User: The target is the cupin 2 conserved barrel domain-containing protein from Dictyobacter alpinus, and the binder is an antibody Fv.
Target: MVEELKASDQSEAQLPHYMTLSDALALAQFEDTKPHVQLISEKDDVRVVLFSFKAGQRLRDHHTSHCIIVQSVQGDLVFSTSDCTARLRPGMVLQLDAHVVHGVVAQTDAIMLLMML
Starting design, heavy-chain then light-chain: VH: EVQLQQSGPELVKPGASVKISCKASGYDFDVLIIHWVKQSHGKSLEWVGYTVSNSPKKGYNQKFKSKATLTLDNSSRTAYMELRSLTSEDSAVYYCVRDPFGLPGYPLAYWGQGTTLTVSS VL: DIKMTQSPSSMYASLGERVTITCKASQGIRNRVSWFQQKPGKSPKTLIYRASNLADGVPSRFSGSGSGQDYSLTISSLEYEDMGIYYCLQYDSKPYTFGAGTKLELK

Predicted complex (target, then binder):
């Protein structure tokens, strides 16, 4: 029977080398003048990136050399390409081919995860 | 266009400390990943370590962990390497090198001009 | 630490000659290899990343190949501007490590 940890115990996750674990909501930090961008994990050429937007902030049009997967963790965003505009709400998953120019505008305060594969 | 501009040459005495700066220009998701490389005697290259803006993520070559402190100020887009307890073995050219954030798997892509450190009594 | 054994340490070659420089890693490095060129008094310049990808602005006479532990940089037809020192780098595991360099001189 596993003994319950007491509330005052602070266990630091001692993860094996093949595993990382991040709490996106706890890591989120907002800036007044621009989106906050942080690399939260990188392994084997995969980058996991966390964006924190105040409402109205935007990610400038850009592309990457990699396929990306994008997800709203919290809040609403508008994702755009030259041909398309898509609303990105929590729970929606967007995949984009490499080299496609895209932009993002936050409709609310938002936390967005972007994975470069 | 990404460019790195390093601080100028340093002539210092043994036992002192020095702080070399590396200012980045150009856009890359507003995230800087900066590596540092030591070149001894105009040939031998050694990776010192790296820093990442907006992240506690950094790493050192164990050889340099007691010698170097790597920091990054994202607001000024400037990386720093402080070298302490200098000896003649620290005399070298030091490069900062940009790892382009939007291009994973290409870590030492763009090199600064180098900073020559001479430690002389 | 992964050791990168670079060969040769120096060589002479004629204009128009095909030149090959090799690096052998002490373990498999999954193509995480870059090649650099350094001319006298200059910073290194990246030629190749991920074993075979040509960096932007690098002439097509440069190419990289290899897998596992064995990697090569080839210059298909040597030009005057190609003189300098060439280095390989593994970045499969930290600390990242360089080869000792190959000095390429005109015959």
């Amino acid at each position: 029977m596993v003994e319950e940890l007491k509330a005052s115990d602070q266990s630091e996750a001692q993860l094996p080398h093949y595993m990382t674990l991040s709490d996106a909501l706890a890591l989120a930090q907002f800036e007044d003048t621009k989106p906050h961008v942080q690399l939260i994990s990188e392994k084997d050429d995969v980058r996991v990136v966390l964006f924190s937007f105040k409402a109205g902030q935007r990610l400038r049009d850009h592309h990457t050399s990699h396929c990306i997967i994008v997800q709203s963790v919290q809040g609403d965003l508008v994702f755009s390409t030259s041909d398309c505009t898509a609303r990105l709400r929590p729970g929606m998953v967007l995949q984009l081919d490499a080299h496609v120019v895209h932009g993002v505008v936050a409709q609310t305060d938002a936390i967005m995860l972007l994975m470069m594969l | 266009e990404v460019q790195l501009q390093q601080s100028g040459p340093e002539l210092v005495k043994p036992g002192a400390s020095v702080k070399i700066s590396c200012k980045a220009s150009g856009y890359d998701f507003d995230v800087l990943i900066i590596h540092w490389v030591k070149q001894s005697h105009g040939k031998s290259l050694e990776w010192v370590g790296y820093t990442v803006s907006n992240s506690p993520k950094k790493g050192y070559n164990q050889k340099f962990k007691s010698k170097a402190t790597l920091t990054l100020d994202n607001s000024s887009r400037t990386a720093y390497m402080e070298l302490r307890s200098l000896t003649s073995e620290d005399s070298a050219v030091y490069y900062c090198v940009r790892d382009p954030f939007g291009l994973p798997g290409y870590p030492l892509a763009y090199w600064g001009q180098g900073t020559t450190l001479t430690v002389s009594s | 630490d992964i050791k990168m054994t670079q060969s040769p340490s120096s060589m002479y070659a004629s204009l128009g000659e095909r030149v090959t420089i090799t690096c052998k890693a002490s373990q498999g490095i999954r193509n995480r290899v870059s090649w650099f060129q350094q001319k006298p008094g200059k910073s290194p310049k990246t030629l190749i990343y991920r074993a075979s990808n040509l960096a932007d602005g690098v002439p097509s006479r440069f190419s990289g190949s290899g897998s596992g532990q064995d990697y090569s940089l080839t210059i298909s037809s040597l030009e005057y501007e190609d003189m300098g020192i060439y280095y390989c780098l593994q970045y499969d595991s930290k600390p990242y490590t360089f080869g000792a360099g190959t000095k390429l001189e005109l015959k």
How does this design sit?

Expert: One caution first: the structures and binding effects discussed here are all computed predictions, not measurements. Numbering simply counts along each chain, so it isn't an antibody scheme.

The modelled site mixes greasy strand residues with charged loops. Heavy-chain F101 is the central anchor, packing on the target's L39, R47, V49 and M116, while P104 beside it covers D45, R47, H66 and M116. Heavy-chain D99 forms a salt bridge with the target's R47. In CDR-H1, F29 lies on F51, L59, H62 and T64, and V31 on V37. The light-chain adds arginines: R30 pairs with the target's D44, and R32 and R50 with D45. This design is the first incumbent.

User: Round one is the heavy-chain substitution F29M. What does it do?

Expert: F29 is an aromatic side chain lying across the target's F51, L59, H62 and T64. Replacing it is expected to reduce affinity sharply, so the incumbent stays. The model finds no placement for M29 that it trusts, so there are no new contacts to read. Losing the broad aromatic face may be part of the cause.

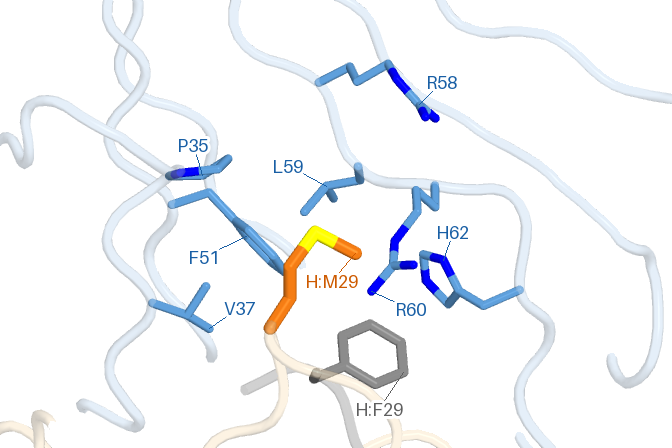
Close-up of heavy-chain F29M, with the old side chain gray, the new one orange, and the target's P35, V37, F51, R58, L59, R60 and H62 blue. Dashes in these pictures mark polar contacts in a single prediction; the text counts only contacts that most of the models share.

User: Round two pairs two heavy-chain substitutions, I33P and G102I. What do those residues do beforehand?

Expert: I33, in CDR-H1, only grazes the target's L39 and R47. G102, in CDR-H3, hydrogen-bonds through its backbone to S65. The pair is predicted to reduce affinity by a wide margin, and the incumbent is kept. Neither new residue gets a reliable placement. A bulky side chain where glycine had none could crowd the S65 contact, but the two changes can't be separated.

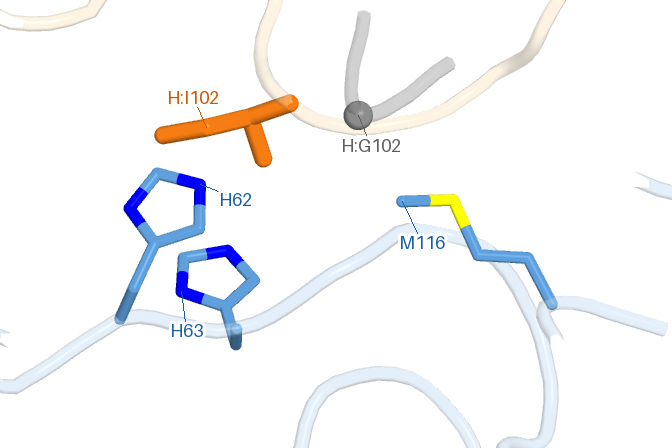
Heavy-chain G102I laid onto the earlier design's pose, near the target's H62, H63 and M116.

User: Round three moves to the light-chain: R32N.

Expert: Light-chain R32 carries a positive charge and forms a salt bridge with the target's D45. The substitution is expected to reduce affinity greatly, leaving the incumbent in place. N32 has no dependable modelled position. Asparagine is polar but uncharged, so it can't replace that salt bridge, which probably matters on this acidic patch.

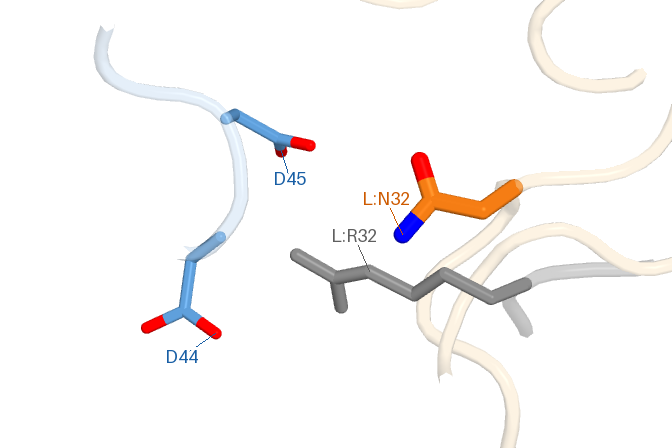
Close-up of light-chain R32N beside the target's D44 and D45.

User: Round four makes two heavy-chain substitutions in CDR-H3, P100Q and P104Q. What is at stake there?

Expert: P100 offers a backbone hydrogen bond to the target's R47, and P104 packs on D45, R47, H66 and M116. Together the glutamines are predicted to cost a great deal of affinity, and the incumbent holds. The model is unsure where either one goes. Trading P104's compact, nonpolar surface for a flexible polar chain is a plausible problem, though this round alone can't say which substitution does the harm.

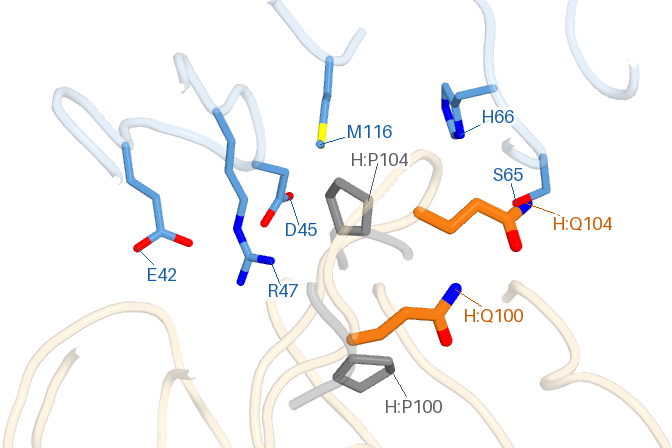
Close-up of heavy-chain P104Q and P100Q with the target's E42, D45, R47, S65, H66 and M116.

User: Round five joins heavy-chain F29L with S55Y.

Expert: F29 still covers the target's F51, L59, H62 and T64, while S55, in CDR-H2, makes only slight contact with L39. The pair is expected to reduce affinity severely, so the incumbent remains. Neither L29 nor Y55 is placed with confidence. Leucine is greasy but lacks phenylalanine's aromatic ring, and Y55 adds bulk; either could contribute, and the round doesn't separate them.

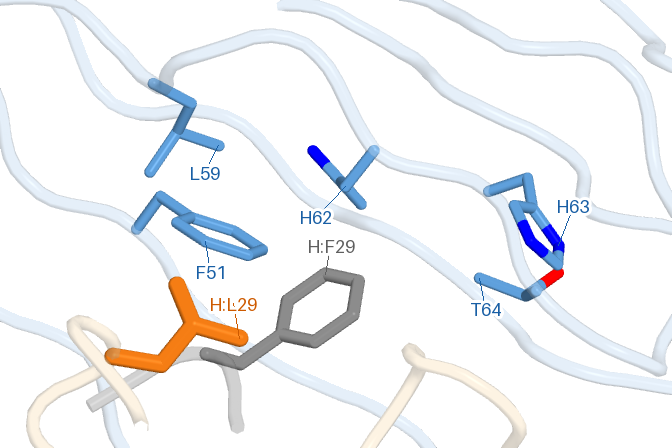
Close-up of heavy-chain F29L near the target's F51, L59, H62, H63 and T64.

User: Round six is a single heavy-chain substitution, L103D. What is L103 touching?

Expert: Just the target's S65, which its greasy side chain packs against. The aspartate is predicted to enhance affinity, and L103D is carried forward in a new incumbent. D103 still packs on S65 and now hydrogen-bonds to it as well, although heavy-chain V52 loses its packing on L39. A polar side chain likely suits a serine better than leucine does.

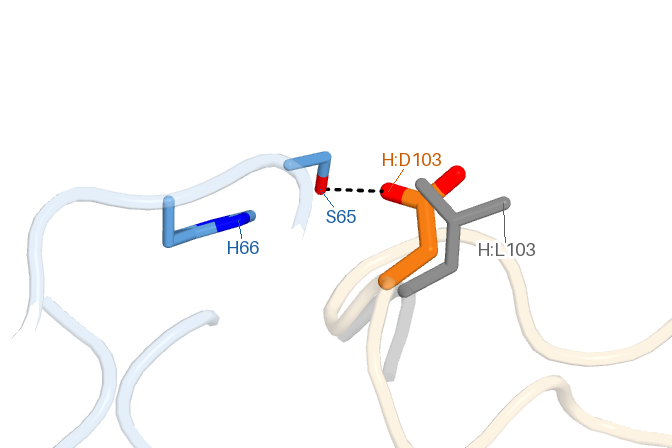
Close-up of heavy-chain L103D with the target's S65 and H66.

User: Round seven puts arginine at heavy-chain position 104: P104R.

Expert: P104 is packed against the target's D45, R47, H66 and M116. Arginine is expected to lower affinity dramatically, and the incumbent is unchanged. R104 keeps only a backbone hydrogen bond to S65. The backbone bonds from P100 and F101 to R47 vanish, as does D103's bond to S65. A long, positively charged side chain is a poor match for a spot that includes the target's own R47.

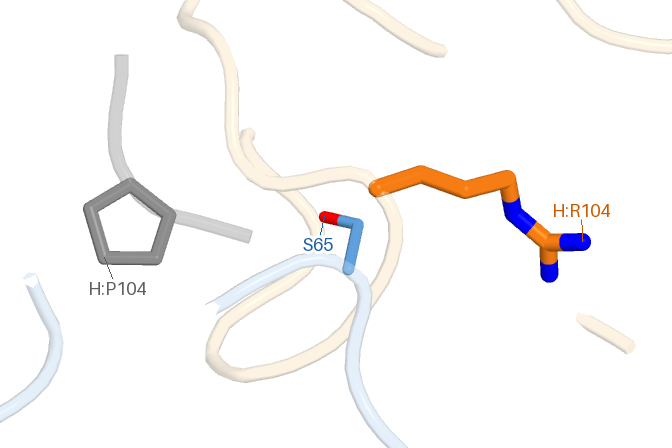
Heavy-chain P104R near the target's S65, with the old binder laid onto the new pose.

User: Round eight tries heavy-chain F29M again, now alongside D103.

Expert: In this incumbent, F29 packs on the target's L59, H62 and T64. This time affinity is predicted to stay about level, so the substitution isn't adopted. M29 touches only H62, while heavy-chain D30 gains packing on V37 and V52 regains L39. Those neighbouring gains may offset the smaller contact at 29.

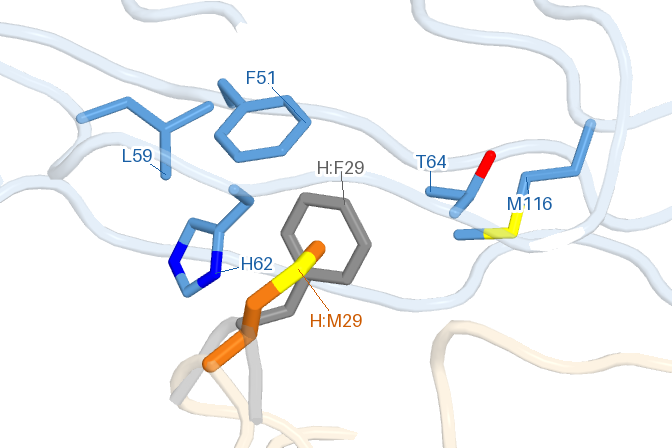
Close-up of heavy-chain F29M with the target's F51, L59, H62, T64 and M116.

User: Round nine places proline at the same position, F29P.

Expert: The starting point is the same: F29 against the target's L59, H62 and T64. Again the prediction shows no real change in affinity, and the incumbent stays. P29 holds no lasting contact with the target. The contacts don't explain why losing that packing costs so little here.

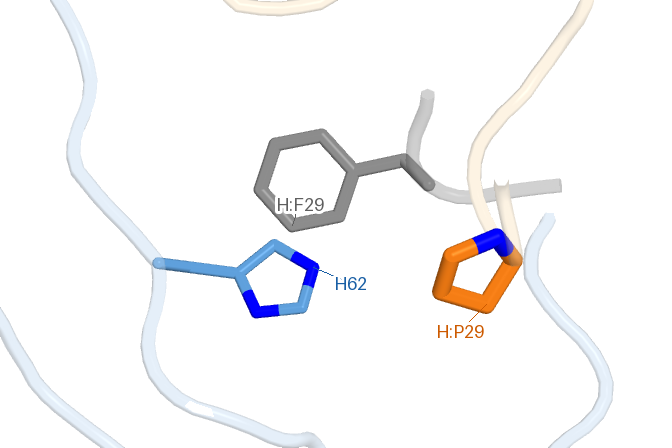
Heavy-chain F29P near the target's H62, with the old binder laid onto the new pose.

User: Round ten goes to the end of CDR-H3 with heavy-chain L108F.

Expert: L108 has no stable contact with the target. Even so, phenylalanine is expected to enhance affinity, and L108F joins the incumbent. F108 doesn't touch the target either. Elsewhere on the heavy-chain, Y27 now packs on H62, F29 on K34 and V31 on L39, while P100 loses its backbone bond to R47. Any benefit is therefore indirect, perhaps through a larger aromatic side chain shifting how the binder rests.

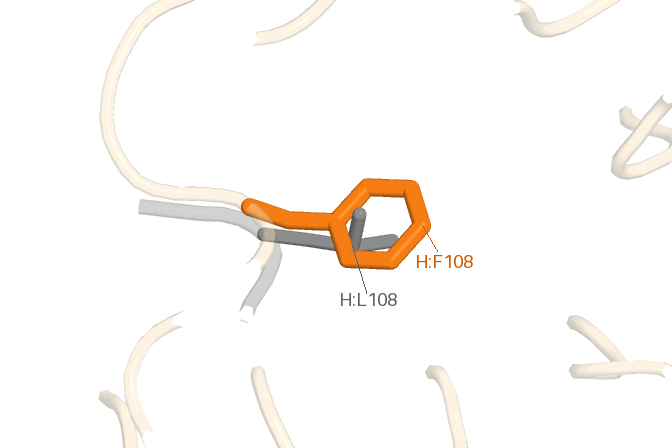
Close-up of heavy-chain L108F, with no target residue near enough to be drawn.

User: Round eleven combines heavy-chain F29M and P100S.

Expert: F29 now lies on the target's K34, L59 and R60, and P100 has no steady contact. The pair is predicted to enhance affinity, and both substitutions enter the incumbent. M29 packs on P35, L59 and R60, S100 lightly meets R47, and heavy-chain D28 gains a salt bridge with K34. That added charge pairing may help, but the credit can't be divided between the two.

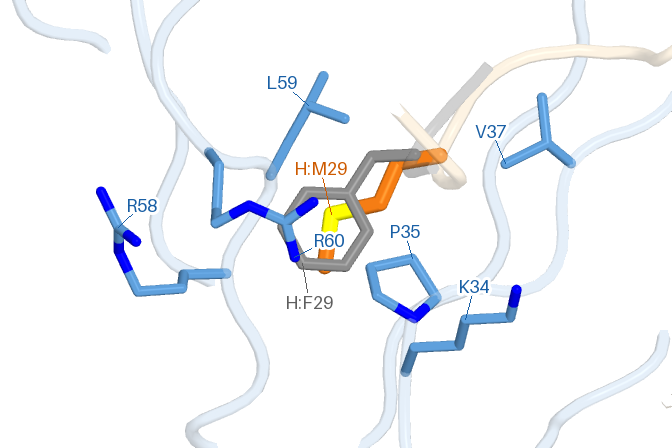
Close-up of heavy-chain F29M with the target's K34, P35, V37, R58, L59 and R60.

User: Round twelve returns to heavy-chain position 104, with P104S.

Expert: P104 still packs on the target's D45, R47, H66 and M116. Serine is expected to weaken affinity drastically, and the incumbent stands. S104 makes backbone hydrogen bonds to S65 and H66, but the packing is gone, along with Y27's contacts to H62 and F101's backbone bond to R47. Serine is probably too small and polar to fill proline's place.

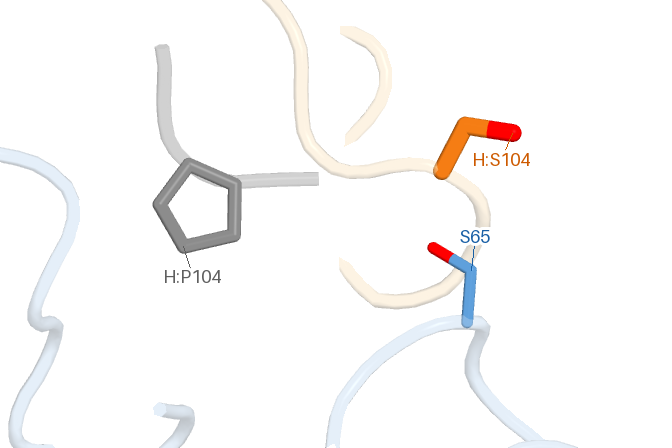
Heavy-chain P104S near the target's S65, with the old binder laid onto the new pose.

User: Round thirteen is heavy-chain S100Q.

Expert: S100 makes only light contact with the target's R47. Glutamine is predicted to leave affinity essentially unchanged, so S100 is retained. Q100 meets R47 just as lightly, which fits a position where side-chain length matters little.

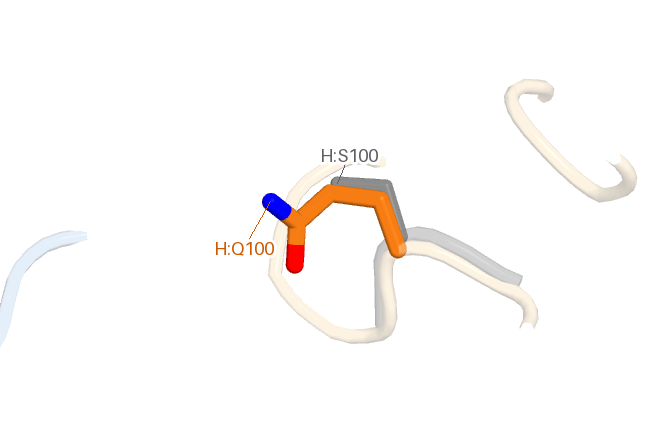
Close-up of heavy-chain S100Q, with no target residue near enough to be drawn.

User: Round fourteen enlarges a CDR-H1 residue: heavy-chain V31W.

Expert: V31 nestles against the target's V37, Q38 and L39. Tryptophan is expected to reduce affinity strongly, and the incumbent is kept. W31 finds no stable contact. Y27 loses H62 and D28 loses its backbone bond to K34, outweighing new packing by D28, M29 and I33. The side chain is probably too large for this spot.

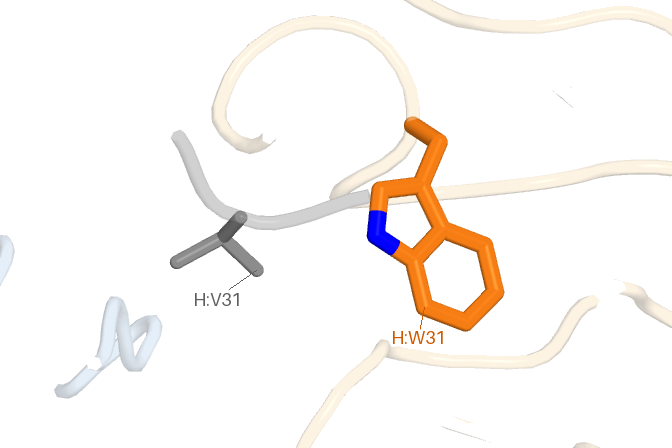
Heavy-chain V31W with the old binder laid onto the new pose and no target residue near enough to be drawn.

User: Round fifteen is a gentler change there, V31I.

Expert: Again V31 sits on the target's V37, Q38 and L39. Isoleucine is predicted to reduce affinity, though less severely than tryptophan, and V31 remains in the incumbent. I31 touches the same three residues, but D28 loses its salt bridge with K34 and F101 its packing on L39 and R47. Even a little extra bulk may disturb the neighbours.

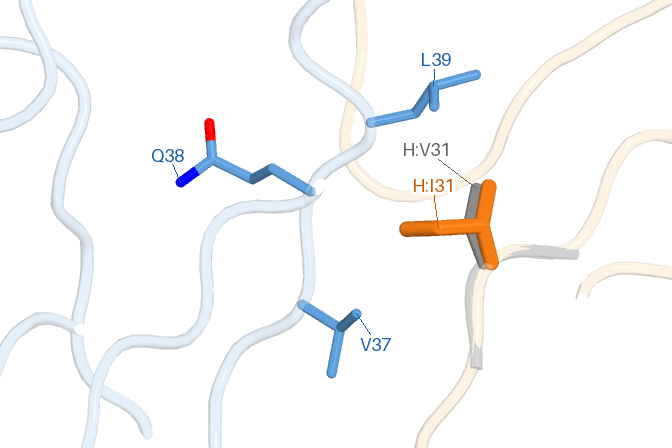
Close-up of heavy-chain V31I with the target's V37, Q38 and L39.

User: Round sixteen is heavy-chain D28S.

Expert: D28 forms salt bridges with the target's K34 and R60, plus a backbone hydrogen bond to K34. Serine is expected to reduce affinity markedly, far below the incumbent, which stays. S28 merely brushes K34, and Y27 loses its bonds to R60 and H62. Removing the negative charge beside two basic residues is the likely cause.

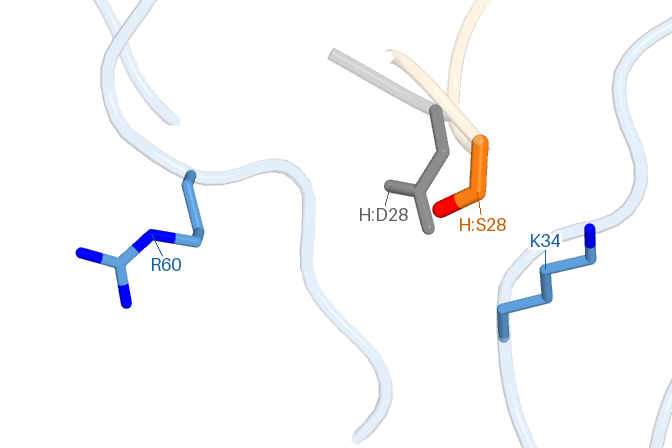
Close-up of heavy-chain D28S with the target's K34 and R60.

User: Which design stands at the end?

Expert: The round-eleven incumbent, which carries heavy-chain F29M, P100S, L103D and L108F. It is predicted to bind far more strongly than the starting design, with a confidently modelled interface.
Final design, heavy-chain then light-chain: VH: EVQLQQSGPELVKPGASVKISCKASGYDMDVLIIHWVKQSHGKSLEWVGYTVSNSPKKGYNQKFKSKATLTLDNSSRTAYMELRSLTSEDSAVYYCVRDSFGDPGYPFAYWGQGTTLTVSS VL: DIKMTQSPSSMYASLGERVTITCKASQGIRNRVSWFQQKPGKSPKTLIYRASNLADGVPSRFSGSGSGQDYSLTISSLEYEDMGIYYCLQYDSKPYTFGAGTKLELK

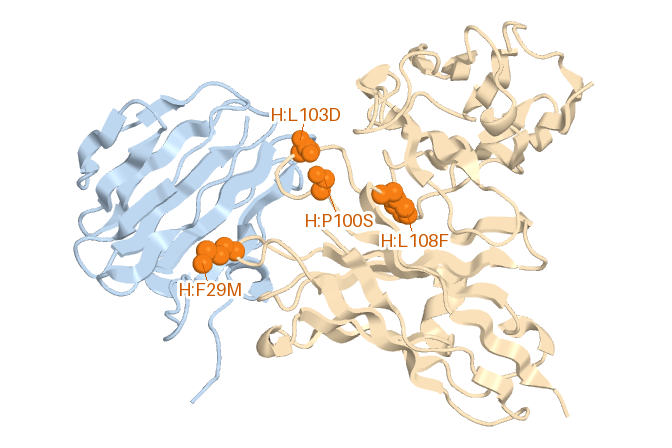
The whole final complex, with the target pale blue, the binder pale orange, and the side chains that differ from the start shown as orange spheres.

User: So what does this target want from a binder?

Expert: The predictions favor a greasy centre ringed by matched charges. In the heavy-chain, F101 fills the centre against the target's L39, R47, V49 and M116, though no round tests it. P104 should stay a compact, nonpolar proline: arginine and serine each fail alone, and glutamine fails in a pair. V31 should stay small, since both larger side chains lose ground.

Around that centre, acids suit the target's basic residues: D28 faces K34 and R60, and D99, untested, faces R47. On the light-chain, R32 needs its positive charge for D45, and the untested R30 plays a similar part with D44. At heavy-chain 103, a polar, acidic side chain suits S65 better than leucine.

Position 29 depends on its surroundings: methionine fares badly at first, neutrally later, and well alongside P100S. Position 100 tolerates serine or glutamine in the later design. F108 helps without touching the target, so residues behind the interface deserve attention too.

What to avoid is bulk at 31, loss of charge at heavy-chain 28 or light-chain 32, and replacement of P104. Bulk at G102 is also suspect, though it was only tried together with I33P. One loose end is heavy-chain R77, whose positive charge sits close to the target's K34.